User: The surface this binder covers is made of a helix, the C-terminal tail and a loop near the N-terminus of a bacterial DUF4160 domain-containing protein.

Target: MPTLSMFFGIIVQMNYRNEHNPPHIHATYQGHRASYDFDGNVTAGEPLPRKQHRILVAWIELHREELEANWTLAMNNEPIYPIAPLAL

Starting binder, 86 residues: DNNLSKKERKQRRLRRVQSTILGLIGVHIDEARKRGNRLEVREPKAFARKVAKAKSFKELKRLLEEARGQKIWKRLIKRQLILKNQ

Predicted structure:
Amino acid sequence: MPTLSMFFGIIVQMNYRNEHNPPHIHATYQGHRASYDFDGNVTAGEPLPRKQHRILVAWIELHREELEANWTLAMNNEPIYPIAPLAL
Amino acid sequence: DNNLSKKERKQRRLRRVQSTILGLIGVHIDEARKRGNRLEVREPKAFARKVAKAKSFKELKRLLEEARGQKIWKRLIKRQLILKNQ
């Protein structure tokens, strides 16, 4: 599962070939695992801890177009690209 | 909420993202203040004012790209990680 970005201990990944689910990413933080849609809603698992959840949702909103482009590539089995982290 | 216009939903999302970024900048400002270095807070404060005034996600992305290219932000982030790991 390719890694799109890493920031604040959060690892963001997108899977290939997920034809029956709405667009989403997988997020991992210190053993917590959840799937988020591109509106920032948890679609599987439990939300990350509050601070990481807020940071991740902000990152999703900021990079929505890039996430949508990567989703299209992933569903076509084409290479996806990393996205800038929310790091200052 | 279903009652919000498309424009209103986008503005709410923009303000939420701004709030999160400003919070992250605030952590760096607080760390520099604890060290007593007023020069280390000047650039983060100026950047925070730009973030607060941004009117679009495109503008926010541009500001964040500029900040990542500036070595002062990279030094502050790296130093904080080193201190936390000691």

Reply: Every structure and every effect on binding here is a computed prediction, not a measurement. The binder's first helix lies against target Ile55, Ala58 and Glu61, and its third against target Leu62. Each variant is compared with the working design, the best so far.

User: Does T20E/K61T/R68F/I77V disrupt association with the target?

Reply: Yes, severely, in the prediction, and no reliable pose emerges. Binder Thr20 sits against target Ile55 and Ala58, probably a poor place for a charge, while threonine at 61 cannot replace lysine's salt bridges to target Glu65 and Glu66.

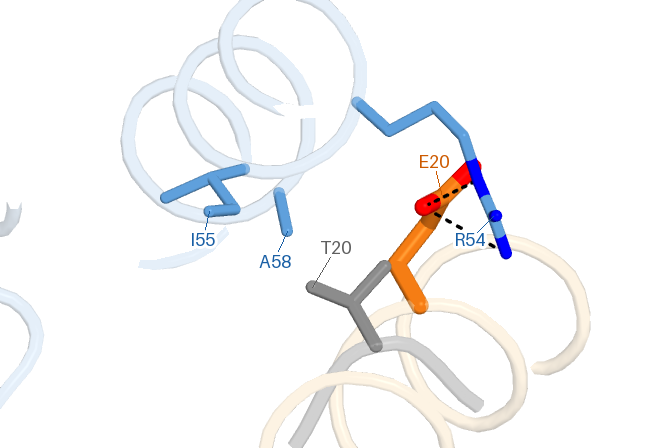
T20E near target Arg54, Ile55 and Ala58, with the old side chain gray, the new orange and the target blue. Each close-up shows one of several predicted models, with close polar atoms joined by dashes; a bond that most other predictions lack is treated as absent in the text.

User: How does R13L/V17L/K61E/R68A affect recognition?

Reply: Predicted recognition suffers badly, with no dependable pose. Binder Arg13, which pairs with target Asp39 and Glu61, loses its charge, and the charge at binder position 61 is reversed beside target glutamates. Either could be costly.

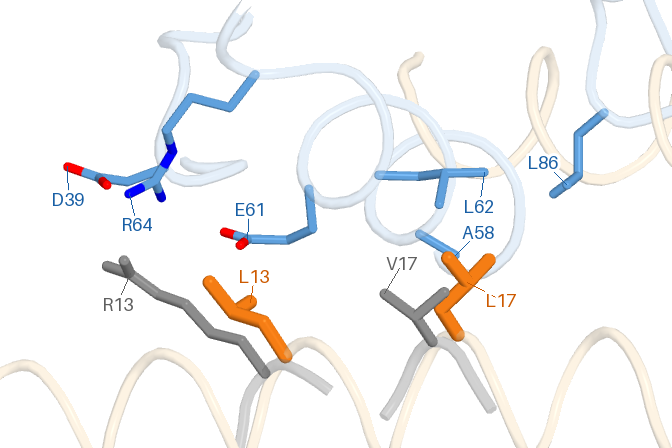
R13L and V17L overlaid on the earlier pose, near target Asp39, Ala58, Glu61 and Leu62.

User: Which binds more tightly, V17Q/L24A/L64W/I77M or the working design?

Reply: The working design, by a wide predicted margin; the variant has no convincing placement. Glutamine brings a longer, polar group to target Ala58, and alanine probably cannot fill binder Leu24's space against target Phe8 and Leu86.

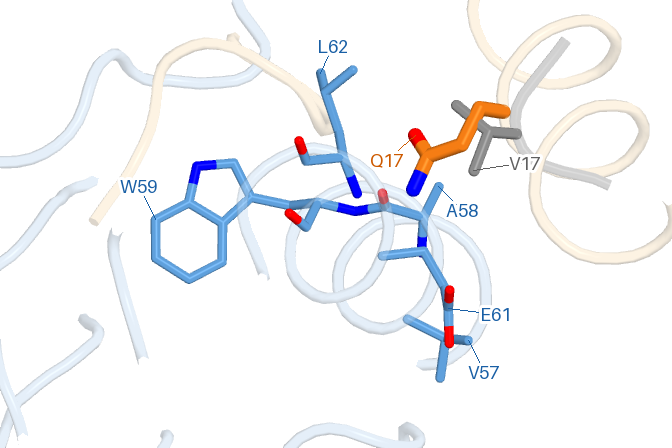
V17Q overlaid on the earlier pose, near target Ala58, Glu61 and Leu62.

User: With V17T/W73F, is binding tightened or loosened?

Reply: Tightened, by the look of the prediction, so this becomes the working design. Binder Thr17, similar in size to valine, keeps target Ala58 and trades Glu61 for Leu62. The smaller Phe73 still meets target Leu88. Binder Arg68 settles against target Ala87, although Lys61 loses its hydrogen bond to the backbone of target Leu62. The two changes' contributions cannot be separated.

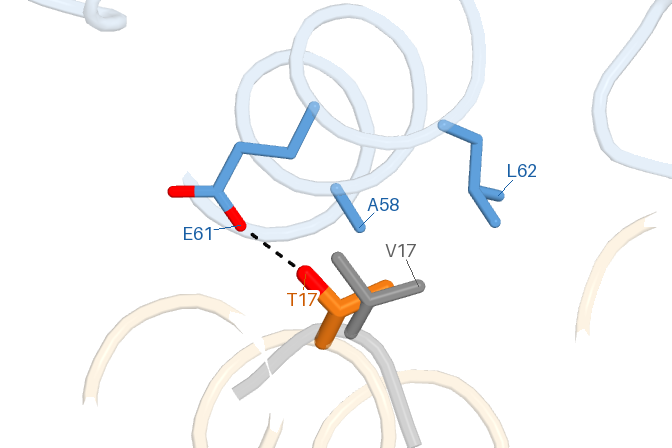
V17T beside target Ala58, Glu61 and Leu62.

User: Does S5T/K7E/T17V/R68K compromise recognition?

Reply: No, predicted recognition is essentially unaffected, and the working design stays. Binder positions 5 and 7 lie off the interface, Val17 returns to target Ala58 and Glu61, and Lys68 only grazes target Pro85. Either small, branched residue seems acceptable at 17.

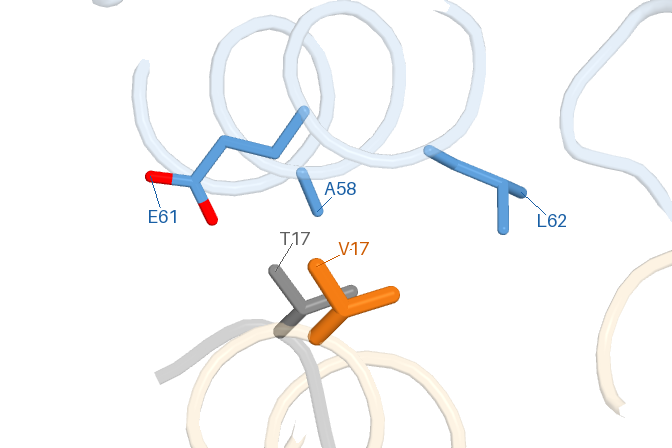
T17V beside target Ala58, Glu61 and Leu62.

User: Does K61R/F73Y disrupt association?

Reply: Yes, predicted association falls sharply and the binder shifts. Its Arg61 hydrogen-bonds to the backbone of target Leu62 but lacks lysine's salt bridge to Glu66. Binder Tyr73 leaves target Leu88, perhaps because the added hydroxyl suits that nonpolar contact poorly.

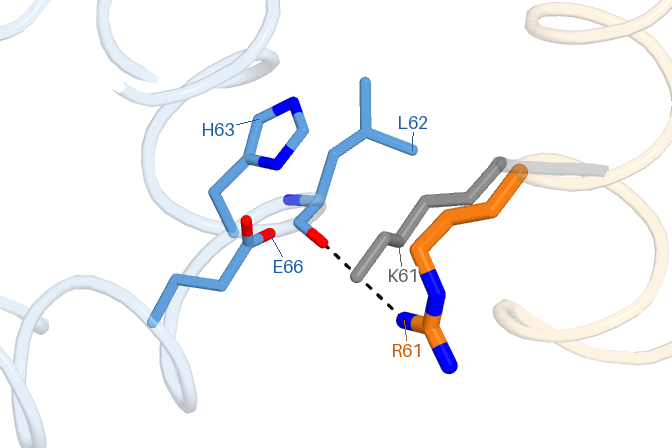
K61R near target Leu62, His63 and Glu66.

User: What does L24F/F57W do to recognition?

Reply: It is predicted to suffer greatly, leaving no trustworthy pose. Binder Leu24 fits among target Phe8, Ile55 and Leu86, and binder Phe57 rests on target Glu61 and Leu62. Enlarging both may overcrowd the interface.

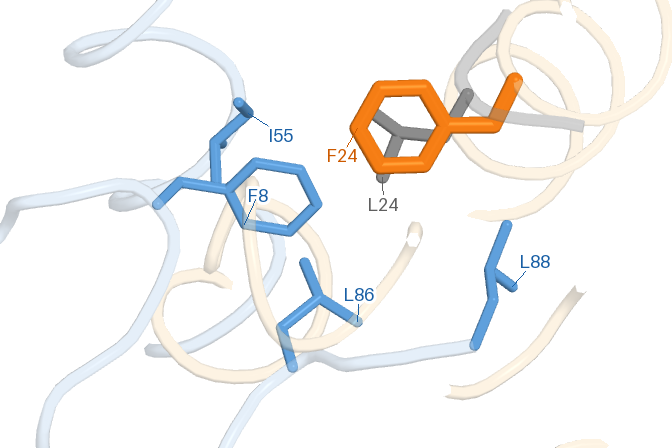
L24F overlaid on the earlier pose, among target Phe8, Ile55, Leu86 and Leu88.

User: Compare S19A/N37L/L39K/R68V with the working design: which binds more tightly?

Reply: The working design is expected to, by far, and the variant's placement is uncertain. Of these binder residues, only Arg68 has a firm contact, with target Ala87, so contacts explain little. Replacing Leu39 with a charge might disturb the binder's own fold.

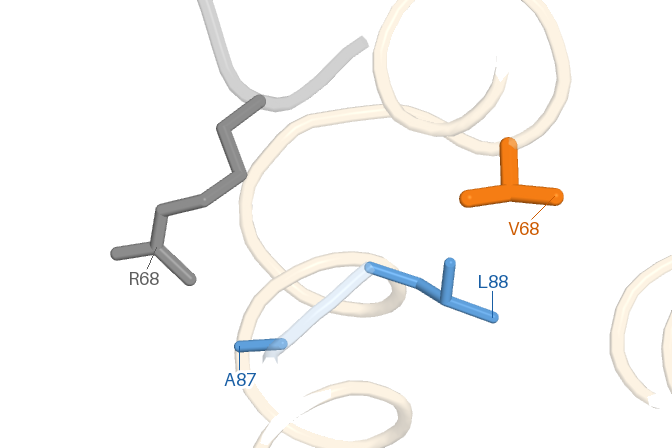
R68V overlaid on the earlier pose, near target Ala87 and Leu88.

User: Does R13W/R16D/T17E/L24A tighten or loosen binding?

Reply: It loosens it greatly in the prediction, and the binder sits differently. Its Arg16 salt bridge to target Glu61 disappears, and positions 13, 17 and 24 lose their contacts. The new acids plausibly repel that glutamate.

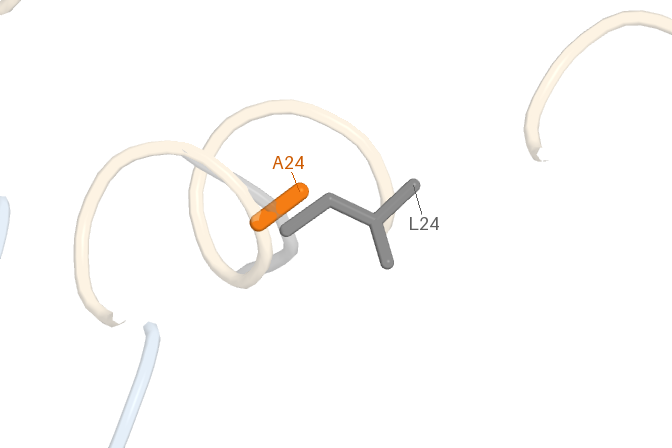
L24A with the old binder overlaid on the new pose, where no target residue is close enough to draw.

User: Is recognition compromised by L24F/F57H?

Reply: Yes, heavily, as modelled. Binder Phe24 keeps target Phe8 but exchanges Ile55 and Leu86 for Leu88. Binder His57 retains only target Glu61, and both it and Leu60 come away from target Leu62, suggesting a poorer hydrophobic fit.

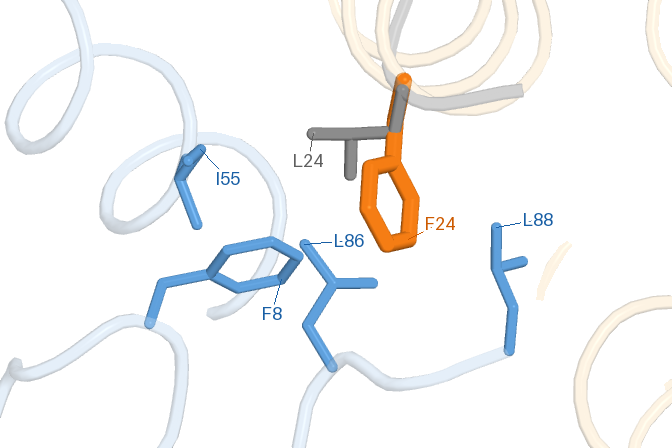
L24F with target Phe8, Ile55, Leu86 and Leu88.

User: Would S19E/I25Y/L60I/K61V disrupt association?

Reply: Yes, predicted association is much weaker, with no settled pose. Tyrosine adds bulk where binder Ile25 meets target Leu88. Binder positions 60 and 61 both change shape against target Leu62, and valine cannot pair with target Glu66. Any of these could contribute.

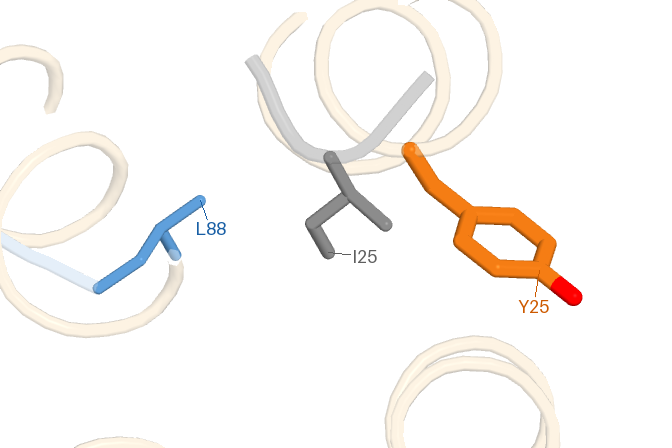
I25Y overlaid on the earlier pose, beside target Leu88.

User: Help me understand the effect of S19D/H28Y/I77P/K84A on recognition.

Reply: Predicted recognition improves, making this the working design. Binder Asp19, Tyr28 and Pro77 hold no lasting contacts, but the fourth helix now engages. Where Lys84 made no steady contact, Ala84 rests on target Phe8 and forms a backbone hydrogen bond with target Gln52. Binder Leu83 also reaches target Phe8, while binder Arg79 and Gln86 hydrogen-bond to target Leu88 and Lys51, respectively. Binder Arg16 gives up its salt bridge to target Glu61. Alanine may let the helix approach and proline may redirect the preceding loop, but neither is tested alone.

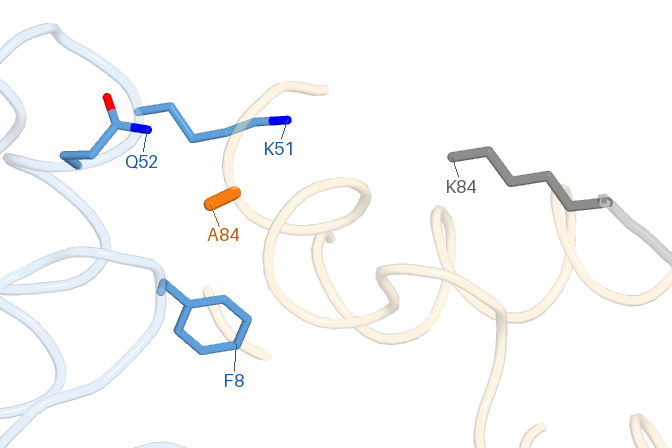
K84A near target Phe8, Lys51 and Gln52, with the old binder overlaid on the new pose.

User: Which holds the target more tightly, R68K/F73W/R79K/A84K or the working design?

Reply: The working design, according to the prediction. Binder Lys68 remains peripheral and Trp73 gains a hydrogen bond to the backbone of target Leu88. However, Lys79 and Lys84 lose their predecessors' contacts, and binder Leu83 leaves target Phe8, so the fourth helix seems less well anchored.

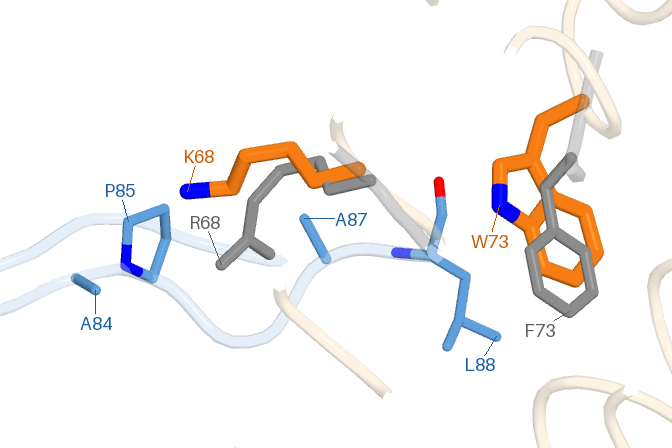
R68K and F73W near target Ala84, Pro85, Ala87 and Leu88.

User: With R13D/T17R/T20I/R68V, is binding tightened or loosened?

Reply: Loosened greatly, it appears from the modelling, and the pose changes. Binder Asp13 and Val68 lose touch with the target. Arg17 takes over the salt bridge to target Glu61 but abandons Ala58 and Leu62, while binder Ile20 slides from target Ile55 toward Val57 and Glu61. Larger side chains may push this helix out of register.

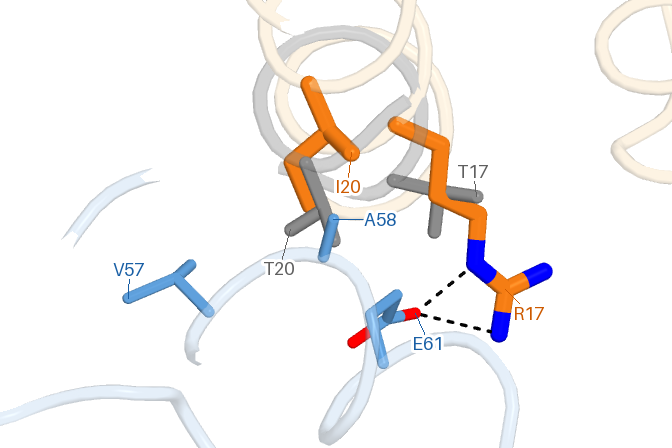
T20I and T17R near target Val57, Ala58 and Glu61, with the old binder overlaid on the new pose.

User: Does R13K/T20K/K61Y/L83Q compromise recognition?

Reply: Yes, predicted recognition drops steeply, and no credible pose remains. Binder position 13 stays positive, but Lys20 brings a long, charged chain to target Ile55 and Ala58. Tyr61 cannot form a salt bridge with target Glu66, and Gln83 presumably suits target Phe8 less than leucine does.

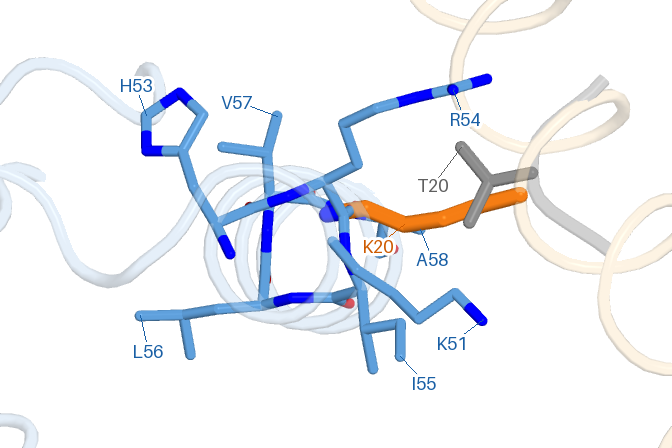
T20K overlaid on the earlier pose, near target Arg54, Ile55 and Ala58.

User: Does K61M/A84K disrupt association?

Reply: Yes, predicted association weakens. Binder Met61 touches target Leu62 and His63 but forfeits the Glu66 salt bridge. Binder Lys84 merely brushes target Lys51, and the hydrogen bonds from binder Arg79 and Gln86 vanish. This again suggests that lysine at 84 hinders that end of the binder.

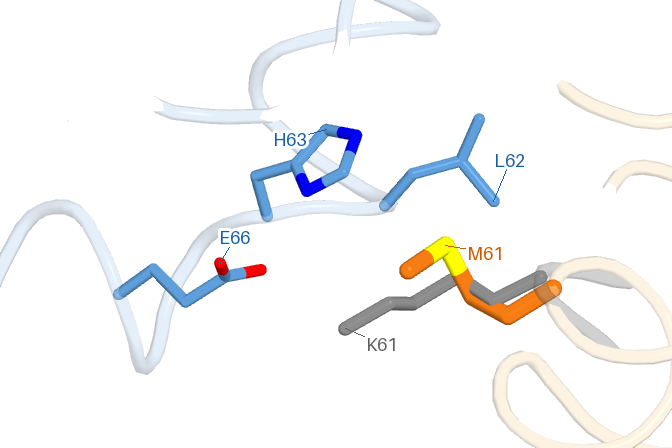
K61M near target Leu62, His63 and Glu66.

User: How does R49K/R68E affect recognition?

Reply: Predicted recognition looks essentially the same, so the working design stays. Binder position 49 remains off the interface, Glu68 rests on target Ala87, and binder Ile25 slips from target Leu88. Position 68 apparently needs no positive charge.

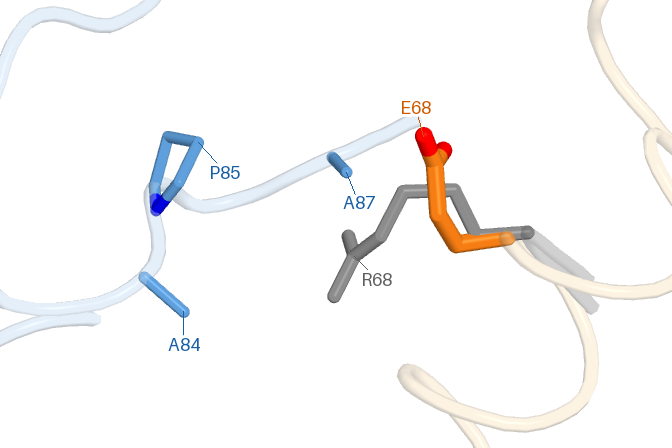
R68E near target Ala84, Pro85 and Ala87.

User: Which design is best overall?

Reply: The one carrying V17T/S19D/H28Y/W73F/I77P/K84A. It is predicted to bind far better than the start, with a confidently modelled interface.

Final binder: DNNLSKKERKQRRLRRTQDTILGLIGVYIDEARKRGNRLEVREPKAFARKVAKAKSFKELKRLLEEARGQKIFKRLPKRQLILANQ

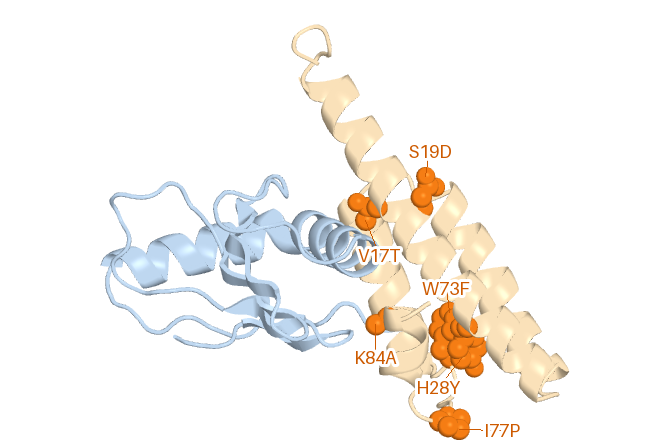
The final complex, with the target pale blue, the binder pale orange and side chains that differ from the start as orange spheres.

User: What does this target want from a binder?

Reply: The predictions favor closely fitted, mostly nonpolar contacts flanked by positive charges. Against target Ile55, Ala58 and Leu62, that means threonine or valine at binder position 17, threonine at 20, and leucine at 24 and 60, with Phe57 beside target Glu61. Binder Arg13 and Lys61 pair with target Glu61 and Glu66. Binder Ile25, Phe73 and Arg79 surround target Leu88. Binder Gln80, Leu83 and a small Ala84 cover target Phe8, with backbone hydrogen bonds to target Lys51 and Gln52 alongside.

They disfavor long or charged side chains at binder positions 17 and 20, enlarging or shrinking Leu24, replacing Arg13 or Lys61, and lysine at 84. Since every variant combines changes, each of these preferences is an inference.